Mutating a nanobody against a Paenibacillus phage ABA sandwich domain protein

The starting design was a nanobody (VHH) that lay with its CDR3 along a strand of the target, a phage ABA sandwich domain-containing protein from Paenibacillus.

Target sequence: MTRDEVVAKWETLTPRERDAWVAEVAFGKTVERERRPNGSISVFTDVGIRQALPYYTTDISAAWAVVNTSDRFDIGGFGGDVTASLGHPGWYVSAPTAPEAICLAALIARITKE

Starting nanobody: DVQLVESGGGLVQPGGSLRLSCAASGFTISDYNMGWFRQAPGKEREFIGAIKSGGDNTFYAVSVKGRFTISRDNSKNTLYLQMNSLRPEDTAVYYCAANLLSRSGSRVGLVYWGQGTLVTVSS

Here is the predicted structure of the unmutated complex.
């Protein structure tokens, strides 16, 4: 996928679908496709442990775990929006919030290869 | 191809003025938010200011407010940074940036950068 295709897909997703995508791509987790009766969504770690799907794209504490997946991180502002880059120094995204910018930057860095 | 090319950097004395230009190609600058950033040696990149799409609505960082002015010339597809009352701490590589939103009404998109132009403020 290109960077533009990653952004386009992101915009078709709900916040929880974005969180699932982050879990799969940034952390290698497996997302339980069927919702649990209480509305929670589960993921499986690479060793098979069940966890609740974190709110990566809406909770800054959860998004900080995404920052820790990269050796290079930059975050700033652009006229009221948040900009972020993970891994690639020339690949910046813009989003309304820091959790969204961090997560989208991580998805681009992991999915987009040159 | 989206391309941003900064020019107008150089050596200037404290209290002096300098105007930077950013020639854009591959998109129409009036359709997108445009901005200026700078990076001094050994420091993080700093946001300077932006101009909103569709008009002359501008926003500045506190460190430059009242001294720097962002404008654009849509007929030349060029963004400008007028820098007045320059100080040694304004010494940096200055970058033009474009916030290319994925679609109209979106606040999500890609940020593109120029290669930068060096401004040195020294007596």
């Amino acid at each position: 996928m290109t960077r533009d295709e990653v952004v386009a897909k992101w915009e078709t997703l709900t916040p929880r679908e974005r969180d699932a995508w982050v879990a799969e791509v940034a952390f290698g987790k497996t997302v339980e496709r069927e919702r649990r009766p209480n509305g929670s969504i589960s993921v499986f770690t690479d060793v098979g442990i069940r966890q609740a799907l974190p709110y990566y794209t809406t909770d800054i504490s959860a998004a900080w775990a995404v920052v820790n997946t990269s050796d290079r991180f930059d975050i700033g502002g652009f006229g009221g929006d948040v900009t972020a880059s993970l891994g690639h120094p020339g690949w910046y995204v813009s989003a309304p919030t820091a959790p969204e910018a961090i997560c989208l930057a991580a998805l681009i860095a992991r999915i987009t290869k040159e | 191809d989206v391309q941003l090319v900064e020019s107008g950097g150089g050596l200037v004395q404290p209290g002096g003025s300098l105007r930077l230009s950013c020639a854009a190609s591959g998109f129409t600058i009036s359709d997108y938010n445009m901005g200026w950033f700078r990076q001094a040696p050994g420091k993080e990149r700093e946001f300077i200011g932006a101009i909103k799409s569709g008009g002359d609505n501008t926003f500045y960082a506190v460190s430059v407010k009242g001294r720097f002015t962002i404008s654009r010339d849509n007929s030349k597809n060029t963004l400008y940074l007028q820098m007045n009352s320059l100080r040694p701490e304004d010494t940096a590589v200055y970058y033009c940036a474009a916030n290319l939103l994925s679609r109209s009404g979106s606040r999500v998109g890609l940020v593109y950068w120029g290669q930068g132009t060096l401004v040195t403020v020294s007596s």

Numbering is sequential along each chain, not by an antibody scheme. Nanobody G109 and V111 made backbone hydrogen bonds to target S94 and Y92, while nanobody F37, F47, A50, A97, N99 and V111 gathered around target F78. All structures and effects here were computed by comparing predicted interfaces, and none was measured.

Round 1 tried R107G in CDR3, where the arginine formed a salt bridge with target D81 and rested on P96. Predicted binding was far weaker. The variant could not be placed reliably, plausibly because glycine gave up both contacts and loosened the loop.

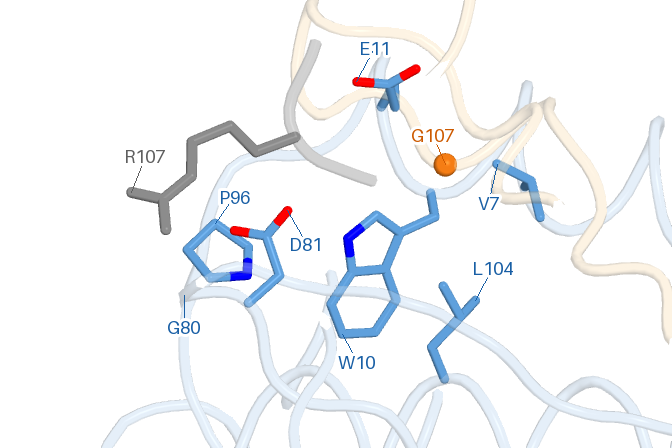
R107G overlaid on the earlier pose, with the old side chain gray, the new residue orange and target residues, including E11, D81 and P96, blue. Throughout, dashed lines are the polar contacts of just the one model drawn; only those that persist from model to model count as bonds in the text.

In round 2, S106T changed a CDR3 serine that hydrogen-bonded to E11 on a target helix. The calculation strongly disfavored it and gave no dependable binding mode. Threonine keeps the hydroxyl, so its branching may have disturbed the loop's shape.

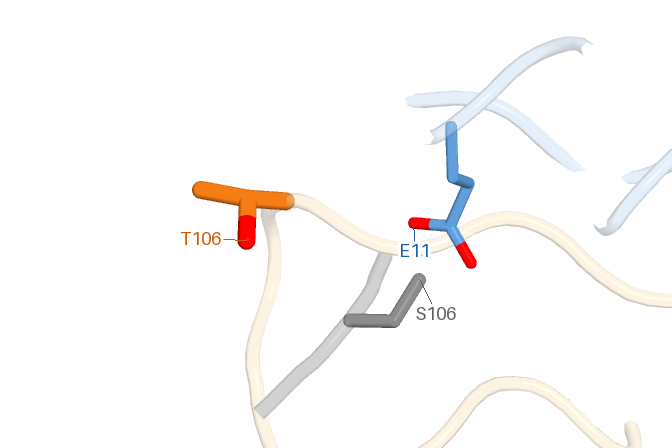
S106T overlaid on the earlier pose beside target E11.

Round 3 was K52N/S102G. K52 in CDR2 grazed target G79, and S102 in CDR3 grazed target V7 and E11. Predicted affinity decreased sharply, and the placement became uncertain. Such light contacts do not explain the loss, and neither mutation was tested alone.

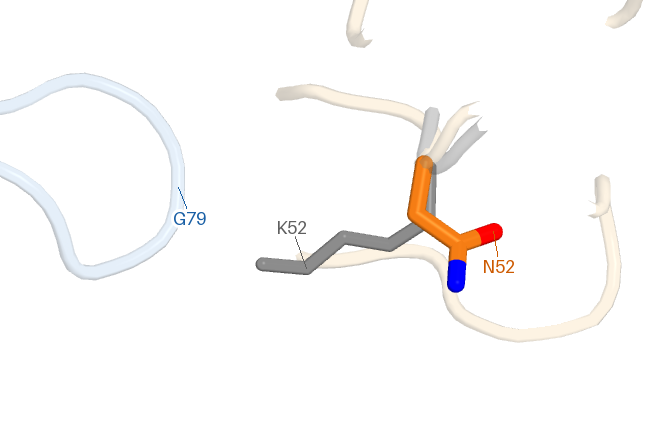
K52N overlaid on the earlier pose near target G79.

Round 4 made L100G at a CDR3 position with no consistent target contact. The calculation heavily disfavored it. No convincing complex emerged, which suggests an indirect effect, perhaps added loop flexibility.

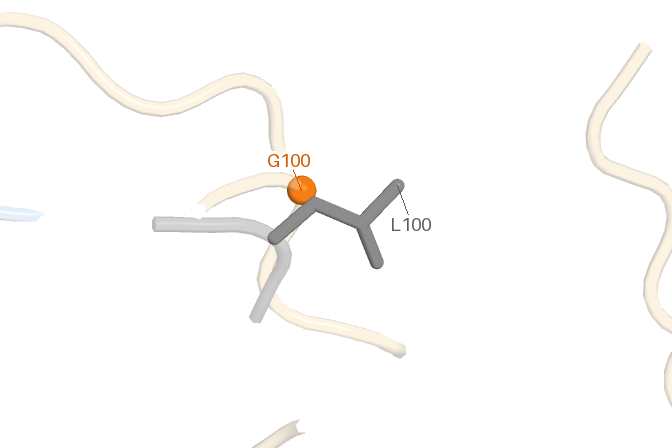
L100G overlaid on the earlier pose, with no target residue close enough to draw.

In round 5, L110F replaced the CDR3 leucine lying against target helix residues R3, D4 and V7. Predicted binding became much weaker, with no trustworthy pose. A rigid ring may have fitted this surface less well than the smaller aliphatic side chain.

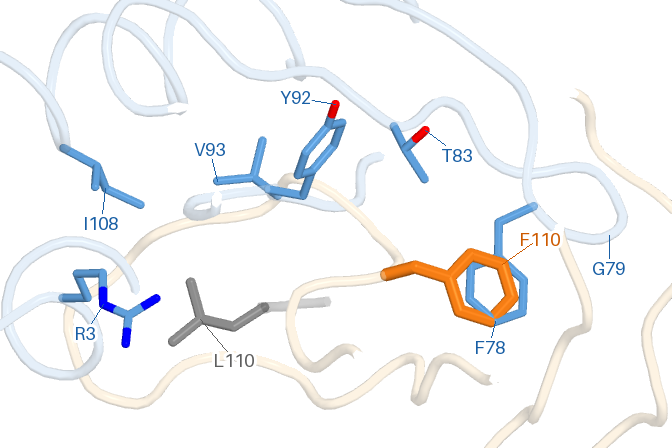
L110F overlaid on the earlier pose, with target residues including R3, Y92 and V93.

Round 6 combined S102K/V111Y. S102 only brushed the target helix, whereas V111 sat against target F78, Y92, V93 and S94. The pair brought a large decrease in predicted affinity and left the orientation unresolved. Tyrosine may have crowded the strand pairing, although the lysine could also have contributed.

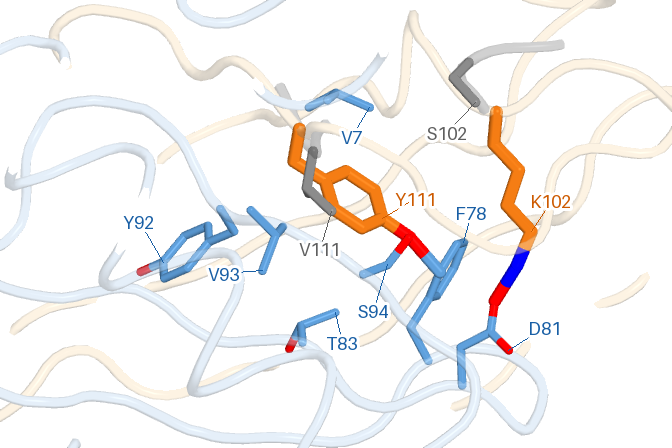
S102K/V111Y with target residues including V7, F78, Y92 and S94.

Round 7 introduced N33K/L101R. N33 in CDR1 lightly touched target F78, and L101 in CDR3 had no regular partner. Predicted binding was stronger, and this became the working design. Both new side chains formed salt bridges with target D81, while nanobody R107 lost its own. K33 also lay against target F78 and hydrogen-bonded to the backbone of F78 and G79. Elsewhere, nanobody N99 gained a hydrogen bond to target D81, and nanobody F59 and V108 met target G79 and E11, respectively. Long, positive side chains probably suited this acidic spot, though their separate contributions are unknown.

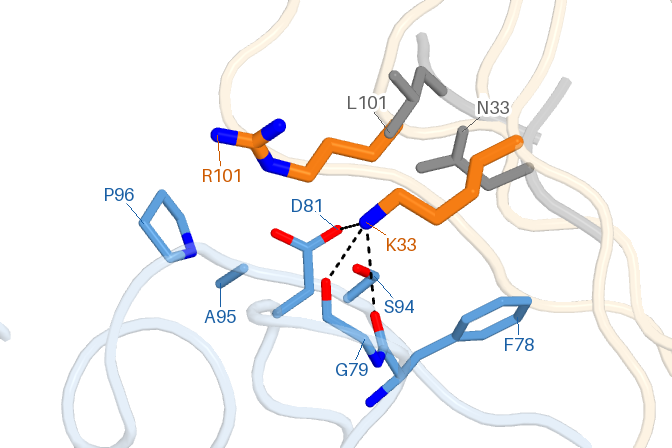
N33K/L101R with target residues including F78, G79 and D81.

In round 8, N57R altered a CDR2 residue that made no lasting contact with the target. The calculation favored it, so it was kept. The arginine found no steady partner either, although nanobody Y112 now leaned on target W91. The contacts offer no direct explanation.

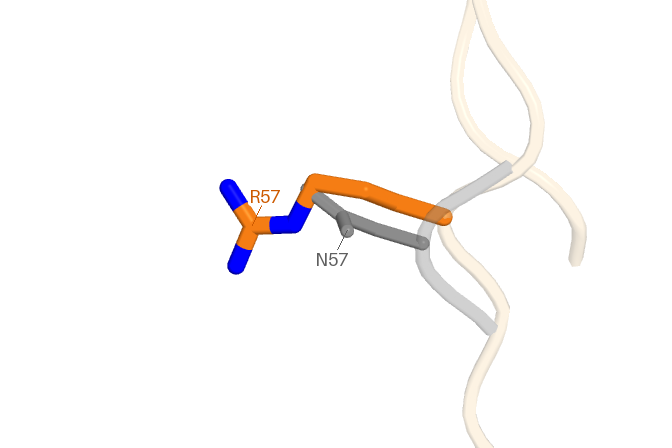
N57R, with no target residue close enough to draw.

Round 9 tested V111S, at the valine nestled among target F78, Y92, V93 and S94. Predicted affinity fell far below that of the working design. Serine kept the backbone bond and packing with target Y92 and hydrogen-bonded to S94, but the other packing disappeared, as did the bond from nanobody N99 to target S94. A new polar contact apparently could not replace valine's hydrophobic fit.

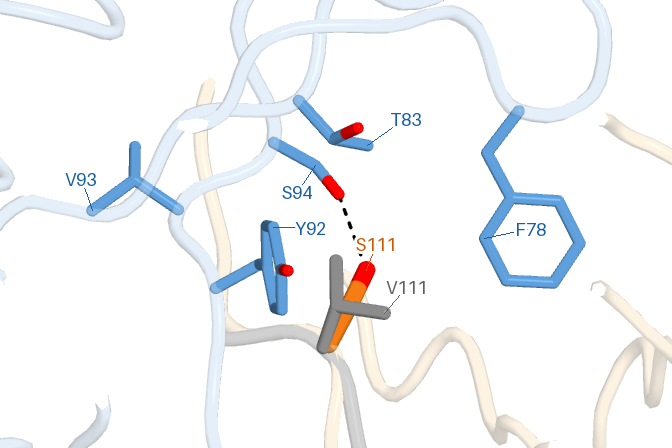
V111S with target F78, T83, Y92, V93 and S94.

Round 10 was A97F/V108R, both in CDR3. A97 touched target F78, and V108 lay against target W10, E11, A95 and L104. The pair was strongly disfavored by the calculation and could not be positioned with confidence. Crowding beside F78, a charge in a largely nonpolar patch, or both could account for that.

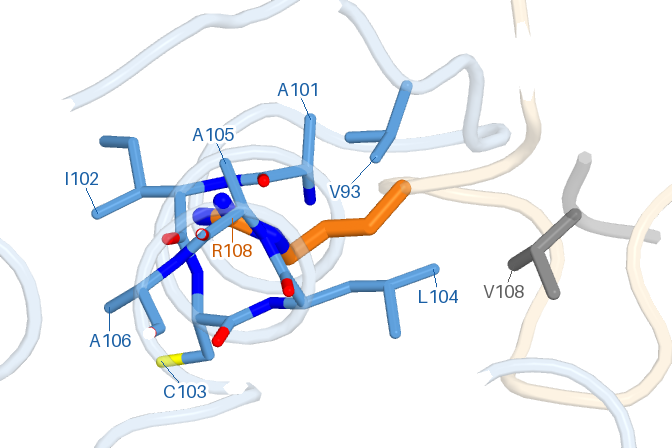
V108R overlaid on the earlier pose, with target residues including V93 and L104.

In round 11, S102L/V108L changed the same valine along with the serine that skimmed target V7. Predicted binding was weaker. Nanobody L102 reached target D4 and V7, and L108 kept the valine's partners while adding V7. The extra contact may have come at the cost of crowding around the helix, from either leucine.

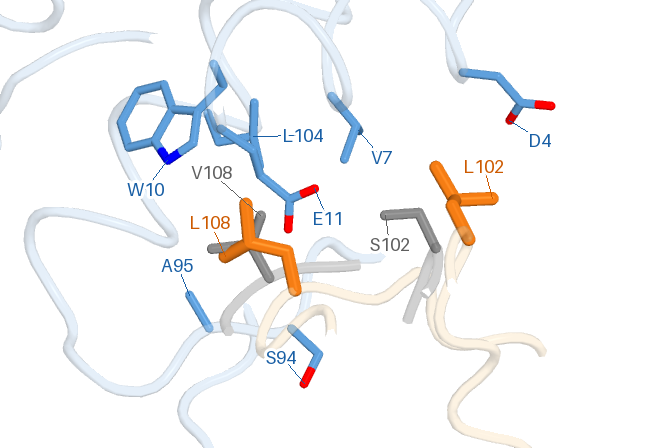
S102L/V108L with target residues including D4, V7, W10 and L104.

Round 12 returned to L100G, now alongside K33, R57 and R101, with the leucine still lacking a stable target contact. Predicted affinity increased, and the mutation joined the working design. The glycine had no regular partner, but neighboring R101 settled against target D81, S94 and A95, while nanobody Y112 left target W91. Backbone freedom that was costly in round 4 may have become useful with an arginine next door to position.

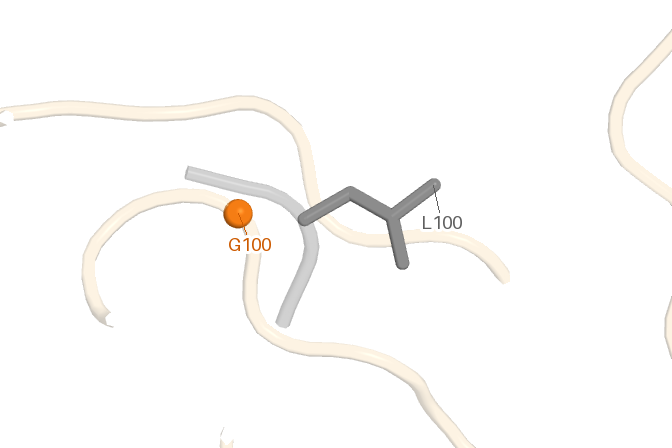
L100G, with no target residue near enough to show.

Round 13 tried R107N/L110N. By now R107 formed a salt bridge with target E100, rested on P96 and bonded through its backbone to E11, while sitting near the like-charged target R18. L110 still covered target R3, D4 and V7. Predicted binding was far weaker, without a reliable arrangement. Short, polar asparagines probably replaced neither the charge nor the packing, though the two effects were not separated.

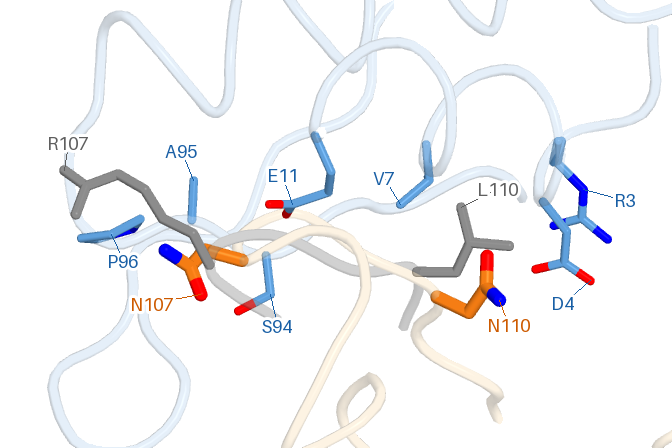
R107N/L110N overlaid on the earlier pose, with target residues including R3, V7, E11 and P96.

In round 14, N99Y replaced the CDR3 asparagine that touched target F78 and hydrogen-bonded to D81 and S94. The calculation disfavored it by a wide margin. Tyrosine lay against F78 and S94 but made neither hydrogen bond, and nanobody K33, F47 and A97 each lost an interaction with target F78 or G79. The ring seems to have disturbed its neighbors as well as removing polar bonds.

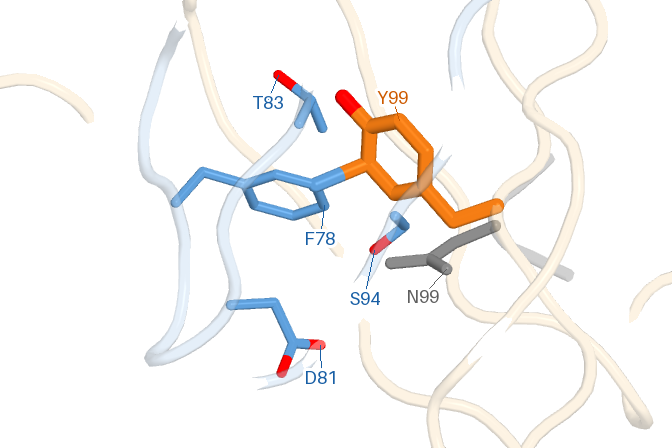
N99Y with target F78, D81, T83 and S94.

Round 15 put N99M at that same hydrogen-bonding position. Predicted affinity decreased steeply. Methionine also touched target F78 and S94 without the hydrogen bonds, and nanobody R101 lost packing against target D81, S94 and A95. New contacts from nanobody A50, S102 and R107 did not compensate. Both replacements suggest that the small amide mattered here.

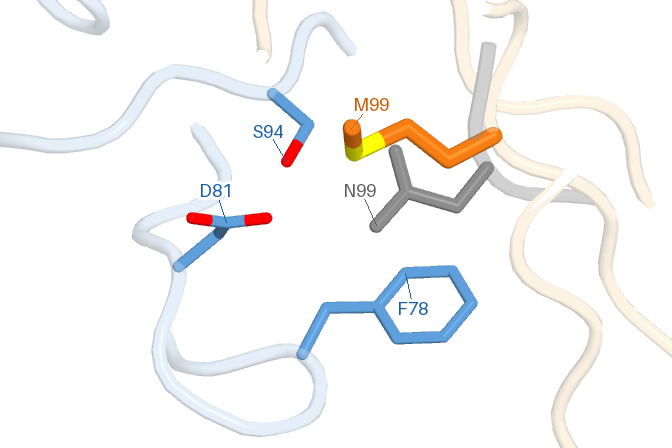
N99M with target F78, D81 and S94.

Round 16 made L110Y/V111L, at the leucine on the target helix and the valine on the target strand. Much weaker binding was predicted, and no pose was dependable. Both side chains grew, so crowding is a plausible cause, but neither can be singled out.

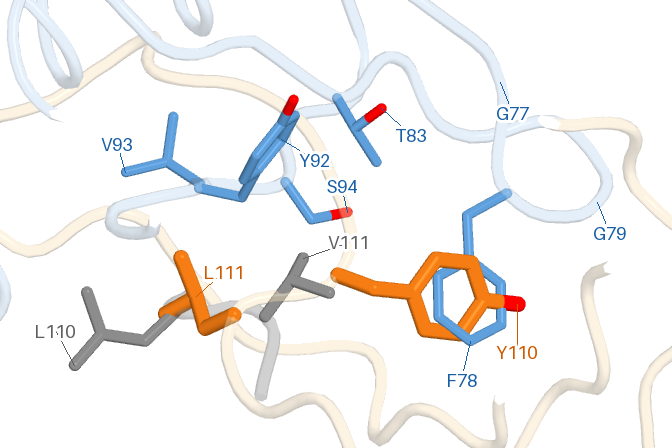
L110Y/V111L overlaid on the earlier pose, with target residues including F78, Y92 and S94.

In round 17, S106L changed a serine that by then only grazed target E11. It was disfavored by the calculation. Leucine made similarly little contact, and nanobody V111 lost its packing against target V93. As with threonine, a larger side chain may have shifted the loop.

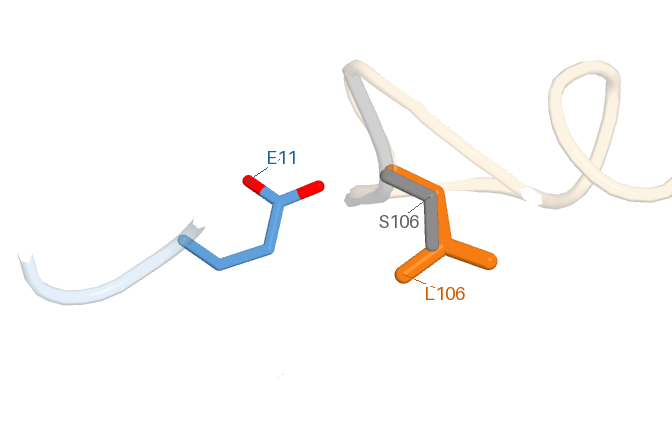
S106L beside target E11.

The best design overall carried N33K/N57R/L100G/L101R. Its predicted binding was far stronger than that of the start, with moderate confidence in the modelled interface.

Final nanobody: DVQLVESGGGLVQPGGSLRLSCAASGFTISDYKMGWFRQAPGKEREFIGAIKSGGDRTFYAVSVKGRFTISRDNSKNTLYLQMNSLRPEDTAVYYCAANGRSRSGSRVGLVYWGQGTLVTVSS

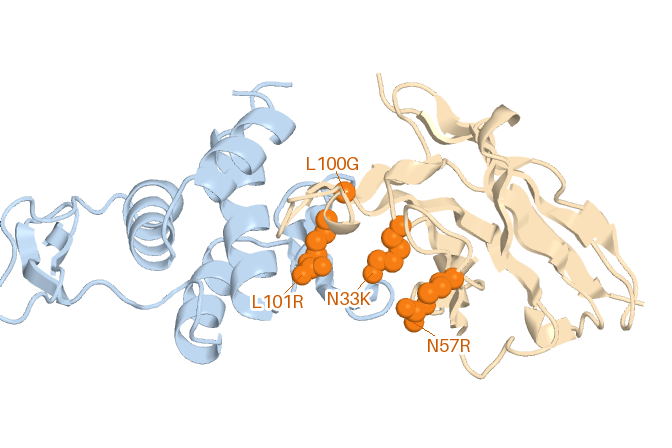
The final complex, with the target pale blue, the nanobody pale orange and the N33K/N57R/L100G/L101R side chains as orange spheres.

Against this target, the predictions favored surrounding target F78 with nanobody F37, F47, A97 and V111, while pairing the backbone of nanobody G109 and V111 with target S94 and Y92. Around target D81, they favored positive K33 and R101, tested together, plus the small hydrogen-bonding N99. Toward the target helices, they preferred aliphatic V108 and L110, a small S106, and R107 within reach of an acidic partner. Nanobody R57 helped without a steady contact, and G100 helped only once the other mutations were present.

The calculations argued against a ring at nanobody position 110, serine at 111, glycine at 107, larger side chains at 106, and trading the hydrogen bonds of N99 for bulk. Enlarging 97, 108 or 111 was also disfavored, though only in paired mutations. Added contact alone was a poor guide to predicted affinity.